# Antibody Fv substitutions against a DUF1905 domain

The target is a DUF1905 domain-containing protein from the Bacteroidota/Chlorobiota group.

Target sequence: MEFDHAFLAPVLLTRGGMTPHKLPLPDSVAEALSDAPTRRMIGTINGEPFRQALHTSKTDGFQFLALSKARMKALDLEQGALVEVELSADPEPDRIDLGDELEAALATDAEARAVWDGLTPGLQRGIAYTVTSAKRAETRASRAADTVRRLREGTHERLKRRW

Starting Fv, numbered sequentially along each chain: VH: EVQLVESGGGLVQPKGSLKLSCAASGFTFSEYGMNWVRQAPGKGLEWVARILNEDNDYATYYADSVKDRFTISRDDSQSMLYLQMNNLKTEDTAMYYCVRPYNKSSRGNVLGYFKYWGQGTLVTVSA VL: DIQMTQSTSSLSASLGDRVTISCRASQDVDFFLNWYQQKPDGTVKVLIYYVYGLASGVPSRFSGSGSGTDYSLTISNLEQEDIATYFCQQTYETTPTFGGGTKLEIK

The predicted pose of the binder on its target:
Amino acid sequence: MEFDHAFLAPVLLTRGGMTPHKLPLPDSVAEALSDAPTRRMIGTINGEPFRQALHTSKTDGFQFLALSKARMKALDLEQGALVEVELSADPEPDRIDLGDELEAALATDAEARAVWDGLTPGLQRGIAYTVTSAKRAETRASRAADTVRRLREGTHERLKRRW
Amino acid sequence: EVQLVESGGGLVQPKGSLKLSCAASGFTFSEYGMNWVRQAPGKGLEWVARILNEDNDYATYYADSVKDRFTISRDDSQSMLYLQMNNLKTEDTAMYYCVRPYNKSSRGNVLGYFKYWGQGTLVTVSA
Amino acid sequence: DIQMTQSTSSLSASLGDRVTISCRASQDVDFFLNWYQQKPDGTVKVLIYYVYGLASGVPSRFSGSGSGTDYSLTISNLEQEDIATYFCQQTYETTPTFGGGTKLEIK
Repeated sequence: MEFDHAFLAPVLLTRGGMTPHKLPLPDSVAEALSDAPTRRMIGTINGEPFRQALHTSKTDGFQFLALSKARMKALDLEQGALVEVELSADPEPDRIDLGDELEAALATDAEARAVWDGLTPGLQRGIAYTVTSAKRAETRASRAADTVRRLREGTHERLKRRW
Repeated sequence: EVQLVESGGGLVQPKGSLKLSCAASGFTFSEYGMNWVRQAPGKGLEWVARILNEDNDYATYYADSVKDRFTISRDDSQSMLYLQMNNLKTEDTAMYYCVRPYNKSSRGNVLGYFKYWGQGTLVTVSA
Repeated sequence: DIQMTQSTSSLSASLGDRVTISCRASQDVDFFLNWYQQKPDGTVKVLIYYVYGLASGVPSRFSGSGSGTDYSLTISNLEQEDIATYFCQQTYETTPTFGGGTKLEIK
């Protein structure tokens, strides 16, 4: 997959601990993206795929990608590291990544699929994350099956109060 | 716990030679590119030379002011960095610092900021 | 080579002051702009990495800002221990270069 922009970014430490570490965009890249139809980005960080919205630093005005603690650990990153970033504006900003397991499970359950298709994108992303966040395929498959059952029955925690 | 200790400075006449050493400890020396930075009396900092790690073929880089006169080298088995200085000039008079970048990656060996500095060794070139 | 210019070679300020030290690059250096402190005894340490990053053990009264060719180091609430010379450095190119330094004195 080819991306529109490639650059090096430093991993910046977030003072106060309220936001994750930041990967700043060069001003030239941020300017080129200002006309994009969406602020949601797709790309790679040191070869690892990502999809997220751009953030803006309130204090300094630069645009950045957030690095979760999980991604920092998975990529063996620490503050001050230099990482390679490739990215484009997401061509399908409303598309939700289901993962293979959830996609397969929904493909075989029309009732759950109908409930799924009626959810807001925010709910779809939240529910999909409960499946795709598992490291092991068997855990993802188990969570996918449970998710589909709960959607069919109207009992998924995200559909109720919250979790 | 990272330590860099320079030695080999001293008084030398113009056109003479001198070899500086830097003993490294507290980290896996062979994984990092290494640098020399100097400071003439009353002046600012000047980068002098860099040698990359084995994964980057021990590539070397020099400031124009010292090119063809200075040779940077390393001995990974001894955790030692060297600077062979030939055809010395009075403008080479300076405190010489051994410096390690923060990052060990290929790009961090070149583009990394200088995290660890030795205390320096003084070279005086006078007639 | 990229030339780094610190137009103020020396600066006097009072304890508690907010001090700003400027650095200009001869071309864009993106985020590859670092700041170092050299104490009077000659010891050098990194203060700020990649424009904004605060090095470990550096007090939070130090901060960096800037983009493109214009960068600044700010010291809020100046303390006696901040007597030092401050250098900016670009690492955008394979030949890193330093500014000429700004010597900070407490009056």

All structures and binding outcomes here are computed predictions, not measurements.

## Trial 1

The starting Fv is the first template, the best design so far against which a variant is compared. With methionine in place of light-chain Tyr50 and proline in place of light-chain Tyr52, the variant underperforms it in silico by a wide margin.

Both positions lie in CDR-L2. In the template, Tyr50 rests against target Pro10, Gly80 and Leu82, while Tyr52 covers target Leu12, Asp60 and Phe62. The variant cannot be placed reliably on the target. Losing both rings from a largely nonpolar surface is a plausible cause, and proline may also distort the loop.

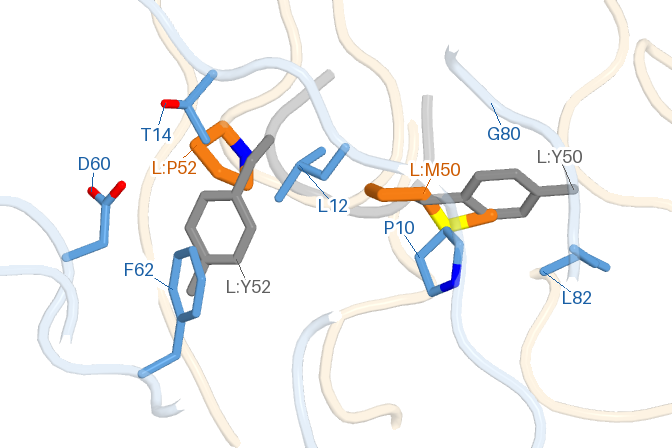
Light-chain Met50 and Pro52 near target Pro10, Leu12, Phe62 and Leu82, with old side chains gray, new ones orange and target residues blue. These views use one predicted model apiece and draw its polar contacts as dashes; only those that persist from model to model count as bonds in the text.

## Trial 2

Valine in place of light-chain Tyr50, together with histidine in place of light-chain Tyr52, is predicted to impair binding severely.

Again the binding geometry is uncertain. Valine has much less reach than tyrosine, and histidine offers a smaller, more polar ring to target Leu12 and Phe62. Either could be responsible.

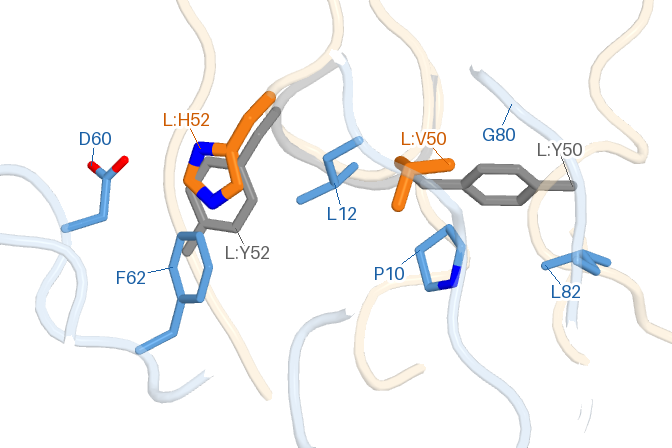
Light-chain Val50 and His52, laid onto the template's pose, near target Pro10, Leu12, Phe62 and Gly80.

## Trial 3

This trial puts aspartate in place of heavy-chain Leu111, phenylalanine in place of light-chain Tyr50 and arginine in place of light-chain Gly53. The combination is computed to be unfavorable.

In the template, Leu111 of CDR-H3 grazes target Leu8 and Leu82, and Gly53 of CDR-L2 grazes target Leu12. The variant brings charges near these leucines and removes the Tyr50 hydroxyl. No dependable pose emerges, and the effects cannot be separated.

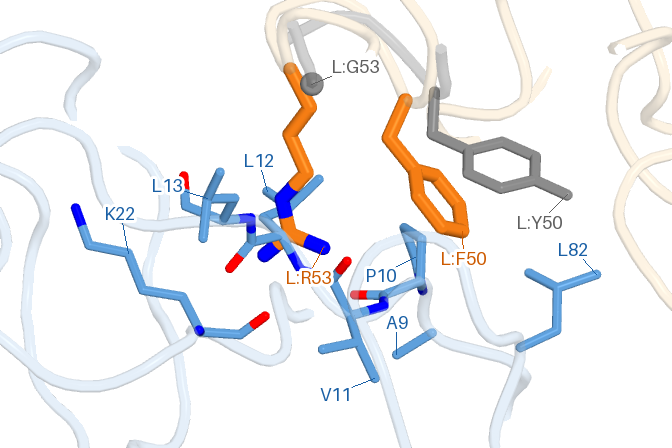
Light-chain Arg53 and Phe50, laid onto the template's pose, near target Pro10, Leu12, Leu13 and Leu82.

## Trial 4

Glutamate in place of light-chain Gly53 is predicted to stabilize the complex greatly.

Where glycine only brushed target Leu12, glutamate lies against target Leu12 and Leu13. It forms hydrogen bonds with the backbone of target Leu13 and Thr14 and with target Gln79. A carboxylate is a good acceptor for backbone amide groups, so the likely gain is a polar anchor on this target loop.

Nearby contacts adjust. Heavy-chain Asn103 gains target Leu82, light-chain Phe31 trades target Leu25 for Phe62, and heavy-chain Tyr102 loses its bond to the target Gln79 backbone. The Glu53 variant becomes the template.

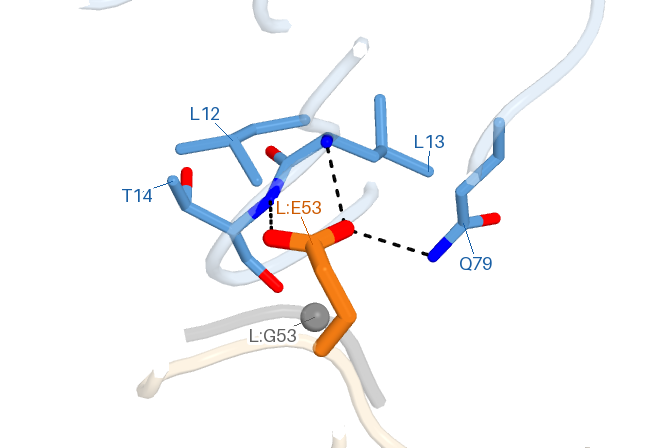
Glutamate in place of light-chain Gly53, with target Leu12, Leu13, Thr14 and Gln79.

## Trial 5

With asparagine in place of heavy-chain Val110 and phenylalanine in place of light-chain Tyr52, the variant performs about the same as the template in silico.

Val110 in CDR-H3 has no lasting contact, and asparagine only skims target Leu8 and Leu82. Phe52 keeps the tyrosine's contacts with target Leu12, Thr14, Asp60 and Phe62, which suggests that the ring matters more than the hydroxyl. The template is unchanged.

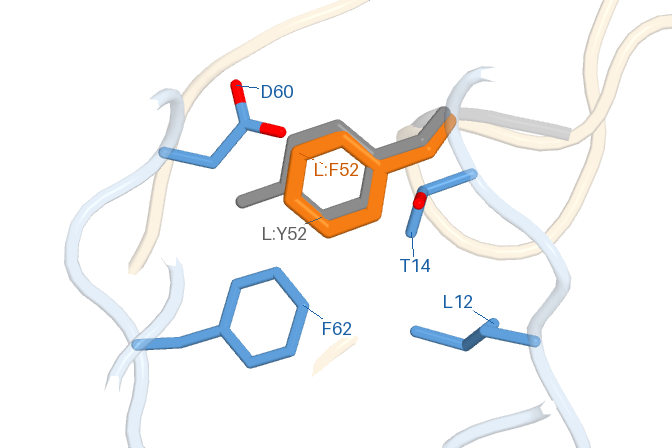
Phenylalanine in place of light-chain Tyr52, with target Leu12, Thr14, Asp60 and Phe62.

## Trial 6

The substitutions are threonine in place of heavy-chain Gly112, glycine in place of light-chain Phe31 and phenylalanine in place of light-chain Tyr50. Together they are predicted to destabilize the complex sharply.

The variant has no trustworthy placement. Glycine removes the CDR-L1 ring that meets target Pro24 and Phe62, while threonine adds bulk where CDR-H3 passes target Leu82. These accompanying changes leave the value of the Tyr50 hydroxyl unresolved.

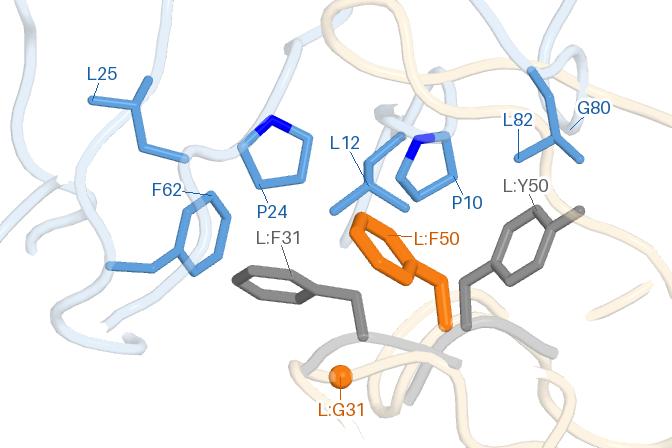
Light-chain Gly31 and Phe50, laid onto the template's pose, near target Pro10, Pro24, Phe62 and Gly80.

## Trial 7

Leucine in place of heavy-chain Arg107, tyrosine in place of light-chain Phe32 and arginine in place of light-chain Tyr52 give a variant that underperforms badly in silico.

In the template, Arg107 of CDR-H3 lightly touches target Asn46, Leu82 and Glu84, and Phe32 of CDR-L1 sits against target Pro10 and Leu82. The variant's pose is uncertain. A hydroxyl at 32 or a charge at 52 could suit the nonpolar surface poorly, but no single substitution can be blamed.

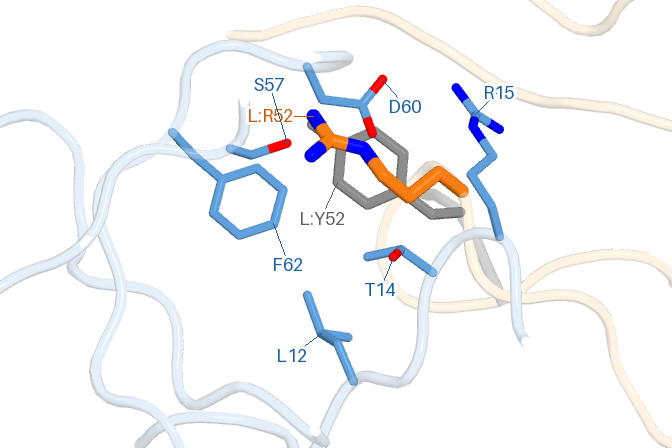
Arginine in place of light-chain Tyr52, laid onto the template's pose, near target Leu12, Arg15, Asp60 and Phe62.

## Trial 8

Pairing isoleucine in place of light-chain Tyr50 with arginine in place of light-chain Tyr52 is computed to be highly unfavorable.

Tyr50 in the template contacts target Pro10, Leu12 and Gly80, and the variant has no well-defined pose. Isoleucine is hydrophobic but lacks a flat face. Arginine could in principle pair with target Asp60, yet nothing suggests that this compensates for the lost rings.

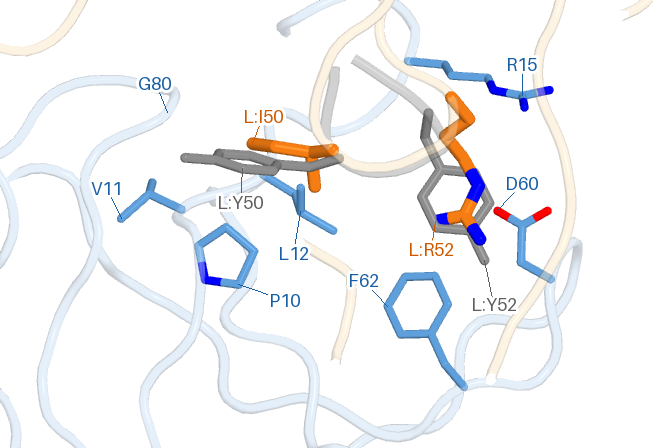
Light-chain Ile50 and Arg52 near target Pro10, Leu12, Asp60 and Phe62.

## Trial 9

On its own, isoleucine in place of heavy-chain Arg107 is predicted to impair binding markedly.

The model no longer settles on a pose, a larger effect than the arginine's light contacts explain. Arg107 forms a salt bridge with target Glu84 in the starting design, so its charge may still help at a distance. It may also support the shape of CDR-H3.

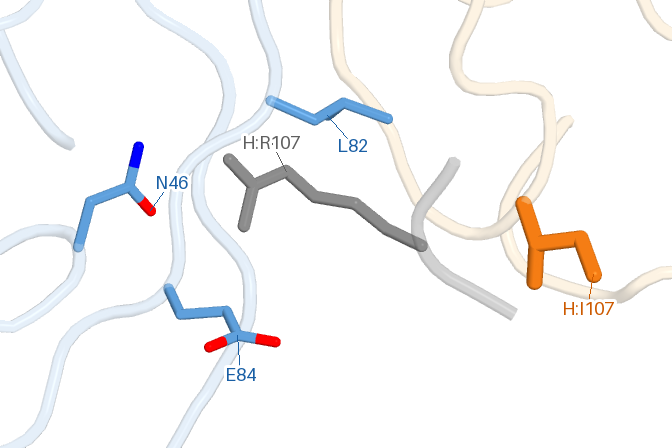
Isoleucine in place of heavy-chain Arg107, laid onto the template's pose, near target Asn46, Leu82 and Glu84.

## Trial 10

The variant with leucine in place of light-chain Asp30 underperforms the template substantially in silico.

Both side chains lie against target Pro26 from CDR-L1, so the contacts do not account for the loss. One possibility is that a bulky hydrophobic group is poorly accommodated at this point in the loop.

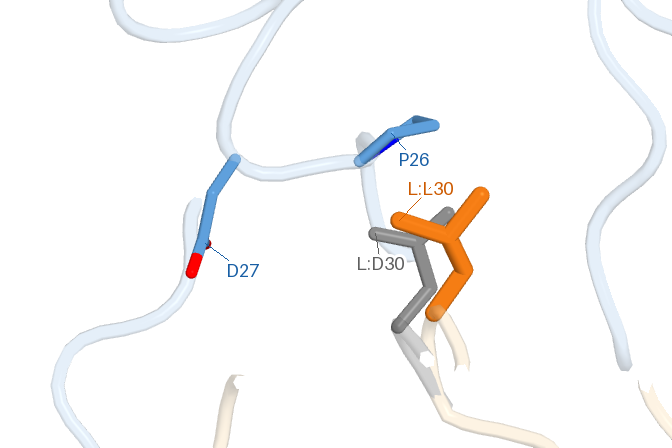
Leucine in place of light-chain Asp30, with target Pro26 and Asp27.

## Trial 11

Threonine in place of heavy-chain Asn103 is predicted to be strongly destabilizing for the complex.

Asn103 in CDR-H3 contacts target Leu82, and in the starting design it hydrogen-bonds to the target Gly80 backbone. Threonine holds no consistent contact, and the Fv shifts on the target. A shorter side chain that branches close to the backbone may be unable to do the amide's job.

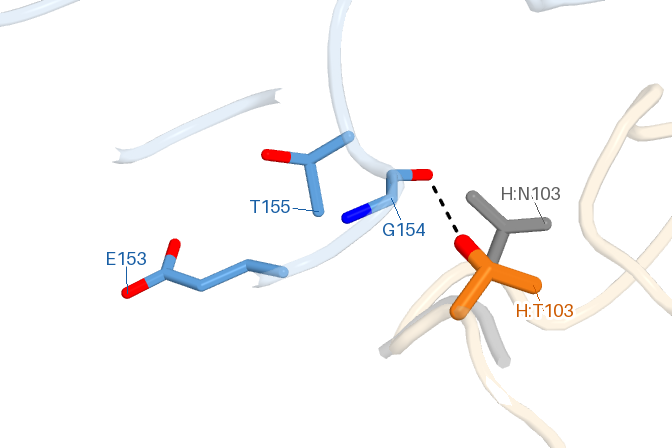
Threonine in place of heavy-chain Asn103, with the old binder laid onto the new pose, near target Glu153, Gly154 and Thr155.

## Trial 12

This trial combines asparagine in place of heavy-chain Val110, glycine in place of light-chain Asp30 and phenylalanine in place of light-chain Tyr49. The set is predicted to improve binding.

Asn110 now rests against target Leu8, while Gly30 gives up the contact with target Pro26. In the framework, Phe49 exchanges the tyrosine's hydrogen bond to target Gln79 for packing against the same residue. Light-chain Phe31 gains target Pro10.

The gain cannot be assigned to one substitution, although Gly30 shows that an acid is not essential at that position in this combination. All three pass into the template.

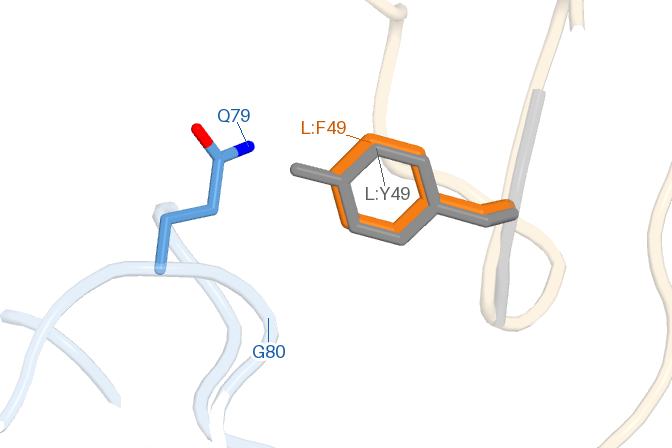
Phenylalanine in place of light-chain Tyr49, with target Gln79 and Gly80.

## Trial 13

With valine in place of light-chain Phe32 and phenylalanine in place of light-chain Tyr52, the variant outperforms the template in silico.

Valine keeps the contact with target Leu82, and Phe52 adds target Leu12 to its contacts with Asp60 and Phe62. Heavy-chain Asn110 reaches target Leu82, and light-chain Asp28 gains hydrogen bonds to the backbone of target Asp27 and Ser28. Heavy-chain Asn103 loses a bond to the target Gly80 backbone, and light-chain Tyr50 loses target Leu12.

The smaller valine may let CDR-L1 settle against the target helix. Phe52 was part of a neutral pair in trial 5, but that template differed, so neither substitution is isolated. Both are carried forward.

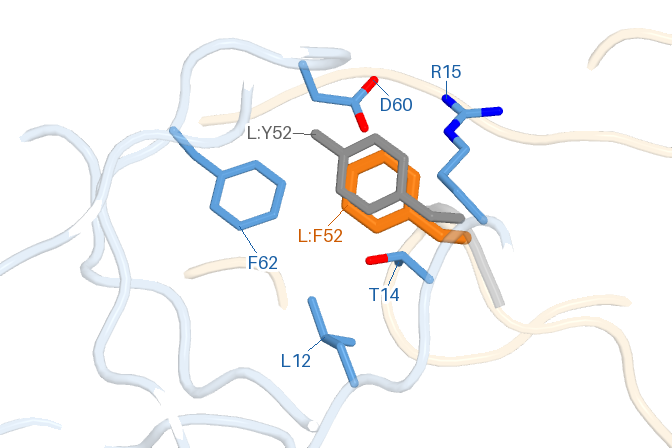
Phenylalanine in place of light-chain Tyr52, with target Leu12, Asp60 and Phe62.

## Trial 14

Valine in place of heavy-chain Asn103, with isoleucine in place of both light-chain Phe31 and light-chain Tyr50, is computed to be very unfavorable.

In the template, Phe31 spans target Pro10, Pro24, Leu25 and Phe62, Tyr50 hydrogen-bonds to the target Gly80 backbone, and Asn103 skims target Gly80 to Leu82. The variant cannot be positioned with confidence. Branched aliphatic side chains supply neither flat rings nor hydrogen bonds, and valine shares the shape of the threonine in trial 11.

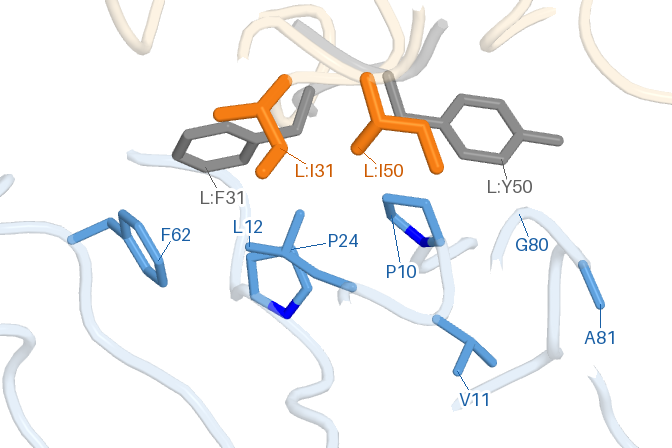
Light-chain Ile31 and Ile50 near target Pro10, Pro24, Phe62 and Gly80.

## Trial 15

Aspartate in place of heavy-chain Gly112 and arginine in place of light-chain Phe31 are together predicted to weaken binding considerably.

No reliable complex is modelled. Both substitutions put charge beside nonpolar residues, aspartate near target Leu82 and arginine near target Pro10, Pro24 and Phe62. The cost of stripping water from either charge could contribute.

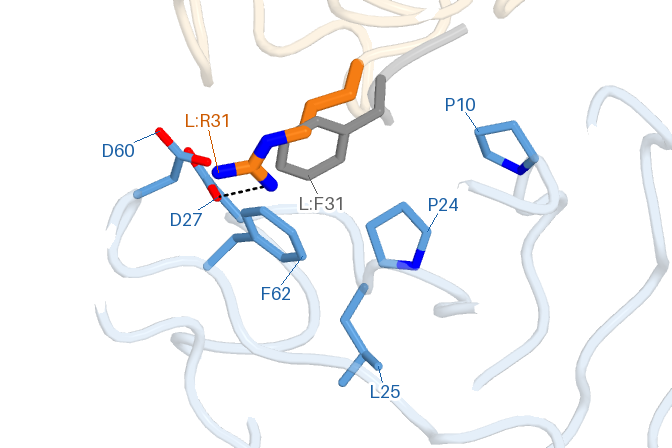
Arginine in place of light-chain Phe31, near target Pro10, Pro24, Leu25 and Phe62.

## Trial 16

A variant carrying glutamine in place of heavy-chain Arg107 and lysine in place of light-chain Tyr50 underperforms heavily in silico.

Glutamine loses the arginine's faint contact with target Asn46. Lysine stays against target Pro10 but hydrogen-bonds to the backbone of target Val11 instead of Gly80. Heavy-chain Tyr102 loses its hydrogen bonds to target Glu78 and the Gln79 backbone, along with its contact with Gly80. Heavy-chain Tyr102 and Asn103 make new contacts in this stretch, apparently too weak to compensate.

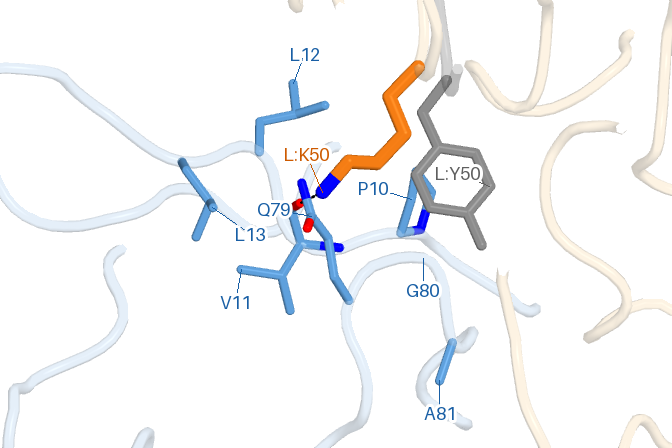
Lysine in place of light-chain Tyr50, with target Pro10, Val11, Gln79 and Gly80.

## Trial 17

The substitutions are leucine in place of heavy-chain Gly112, leucine in place of light-chain Asp28 and aspartate in place of light-chain Tyr50. They are predicted to destabilize the complex severely.

Leu28 merely brushes target Ser28, giving up the aspartate's hydrogen bonds to target Asp27 and Ser28. Asp50 keeps target Pro10 but loses Gly80, which Leu112 now contacts. Heavy-chain Tyr102 again loses its hold on target Glu78 to Gly80. A new hydrogen bond from the light-chain Gly64 backbone to target Arg15 does not appear to offset these losses.

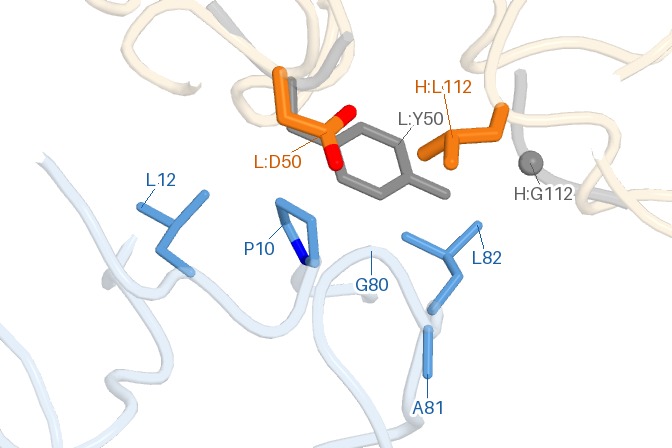
Light-chain Asp50 and heavy-chain Leu112 near target Pro10, Gly80 and Leu82.

## The resulting design

The best design is the template from trial 13. It carries heavy-chain Asn110 and light-chain Gly30, Val32, Phe49, Phe52 and Glu53. It far outperforms the starting Fv in silico, and its interface is predicted with confidence.

Final Fv: VH: EVQLVESGGGLVQPKGSLKLSCAASGFTFSEYGMNWVRQAPGKGLEWVARILNEDNDYATYYADSVKDRFTISRDDSQSMLYLQMNNLKTEDTAMYYCVRPYNKSSRGNNLGYFKYWGQGTLVTVSA VL: DIQMTQSTSSLSASLGDRVTISCRASQDVGFVLNWYQQKPDGTVKVLIFYVFELASGVPSRFSGSGSGTDYSLTISNLEQEDIATYFCQQTYETTPTFGGGTKLEIK

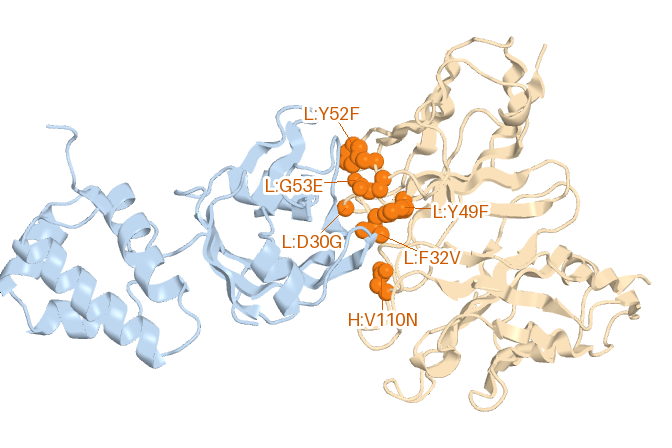
The final complex, with the target pale blue, the binder pale orange and side chains that differ from the start as orange spheres.

## What the predictions favor

The predictions favor aromatic rings over the nonpolar surface around target Pro10, Leu12, Pro24 and Phe62. Light-chain Phe31, Tyr50 and Phe52 supply them, and position 52 also accepts tyrosine. Every variant that replaces Phe31 or Tyr50 underperforms in silico, though always alongside other substitutions. Target Leu8 and Leu82 are covered by light-chain Val32 and Tyr92 and heavy-chain Asn110, with a compact side chain sufficient at 32.

Around this surface, the predictions favor hydrogen bonds to the target backbone. The clearest case is light-chain Glu53 at target Leu13 and Thr14, the only gain traced to a single substitution. Light-chain Asp28 meets target Asp27 and Ser28, assisted at Asp27 by light-chain Ser67 and Gly68. Heavy-chain Tyr102 and light-chain Tyr50 hold target Glu78 to Gly80, with light-chain Phe49 lying alongside.

Heavy-chain Asn103 and Arg107 are worth keeping despite their light contacts, since threonine at 103 and isoleucine at 107 are each computed to be very unfavorable. The same holds for leucine at light-chain 30. On the weaker evidence of combined substitutions, the predictions also disfavor enlarging heavy-chain Gly112 and putting charged or aliphatic side chains in place of the rings at light-chain 31, 50 and 52.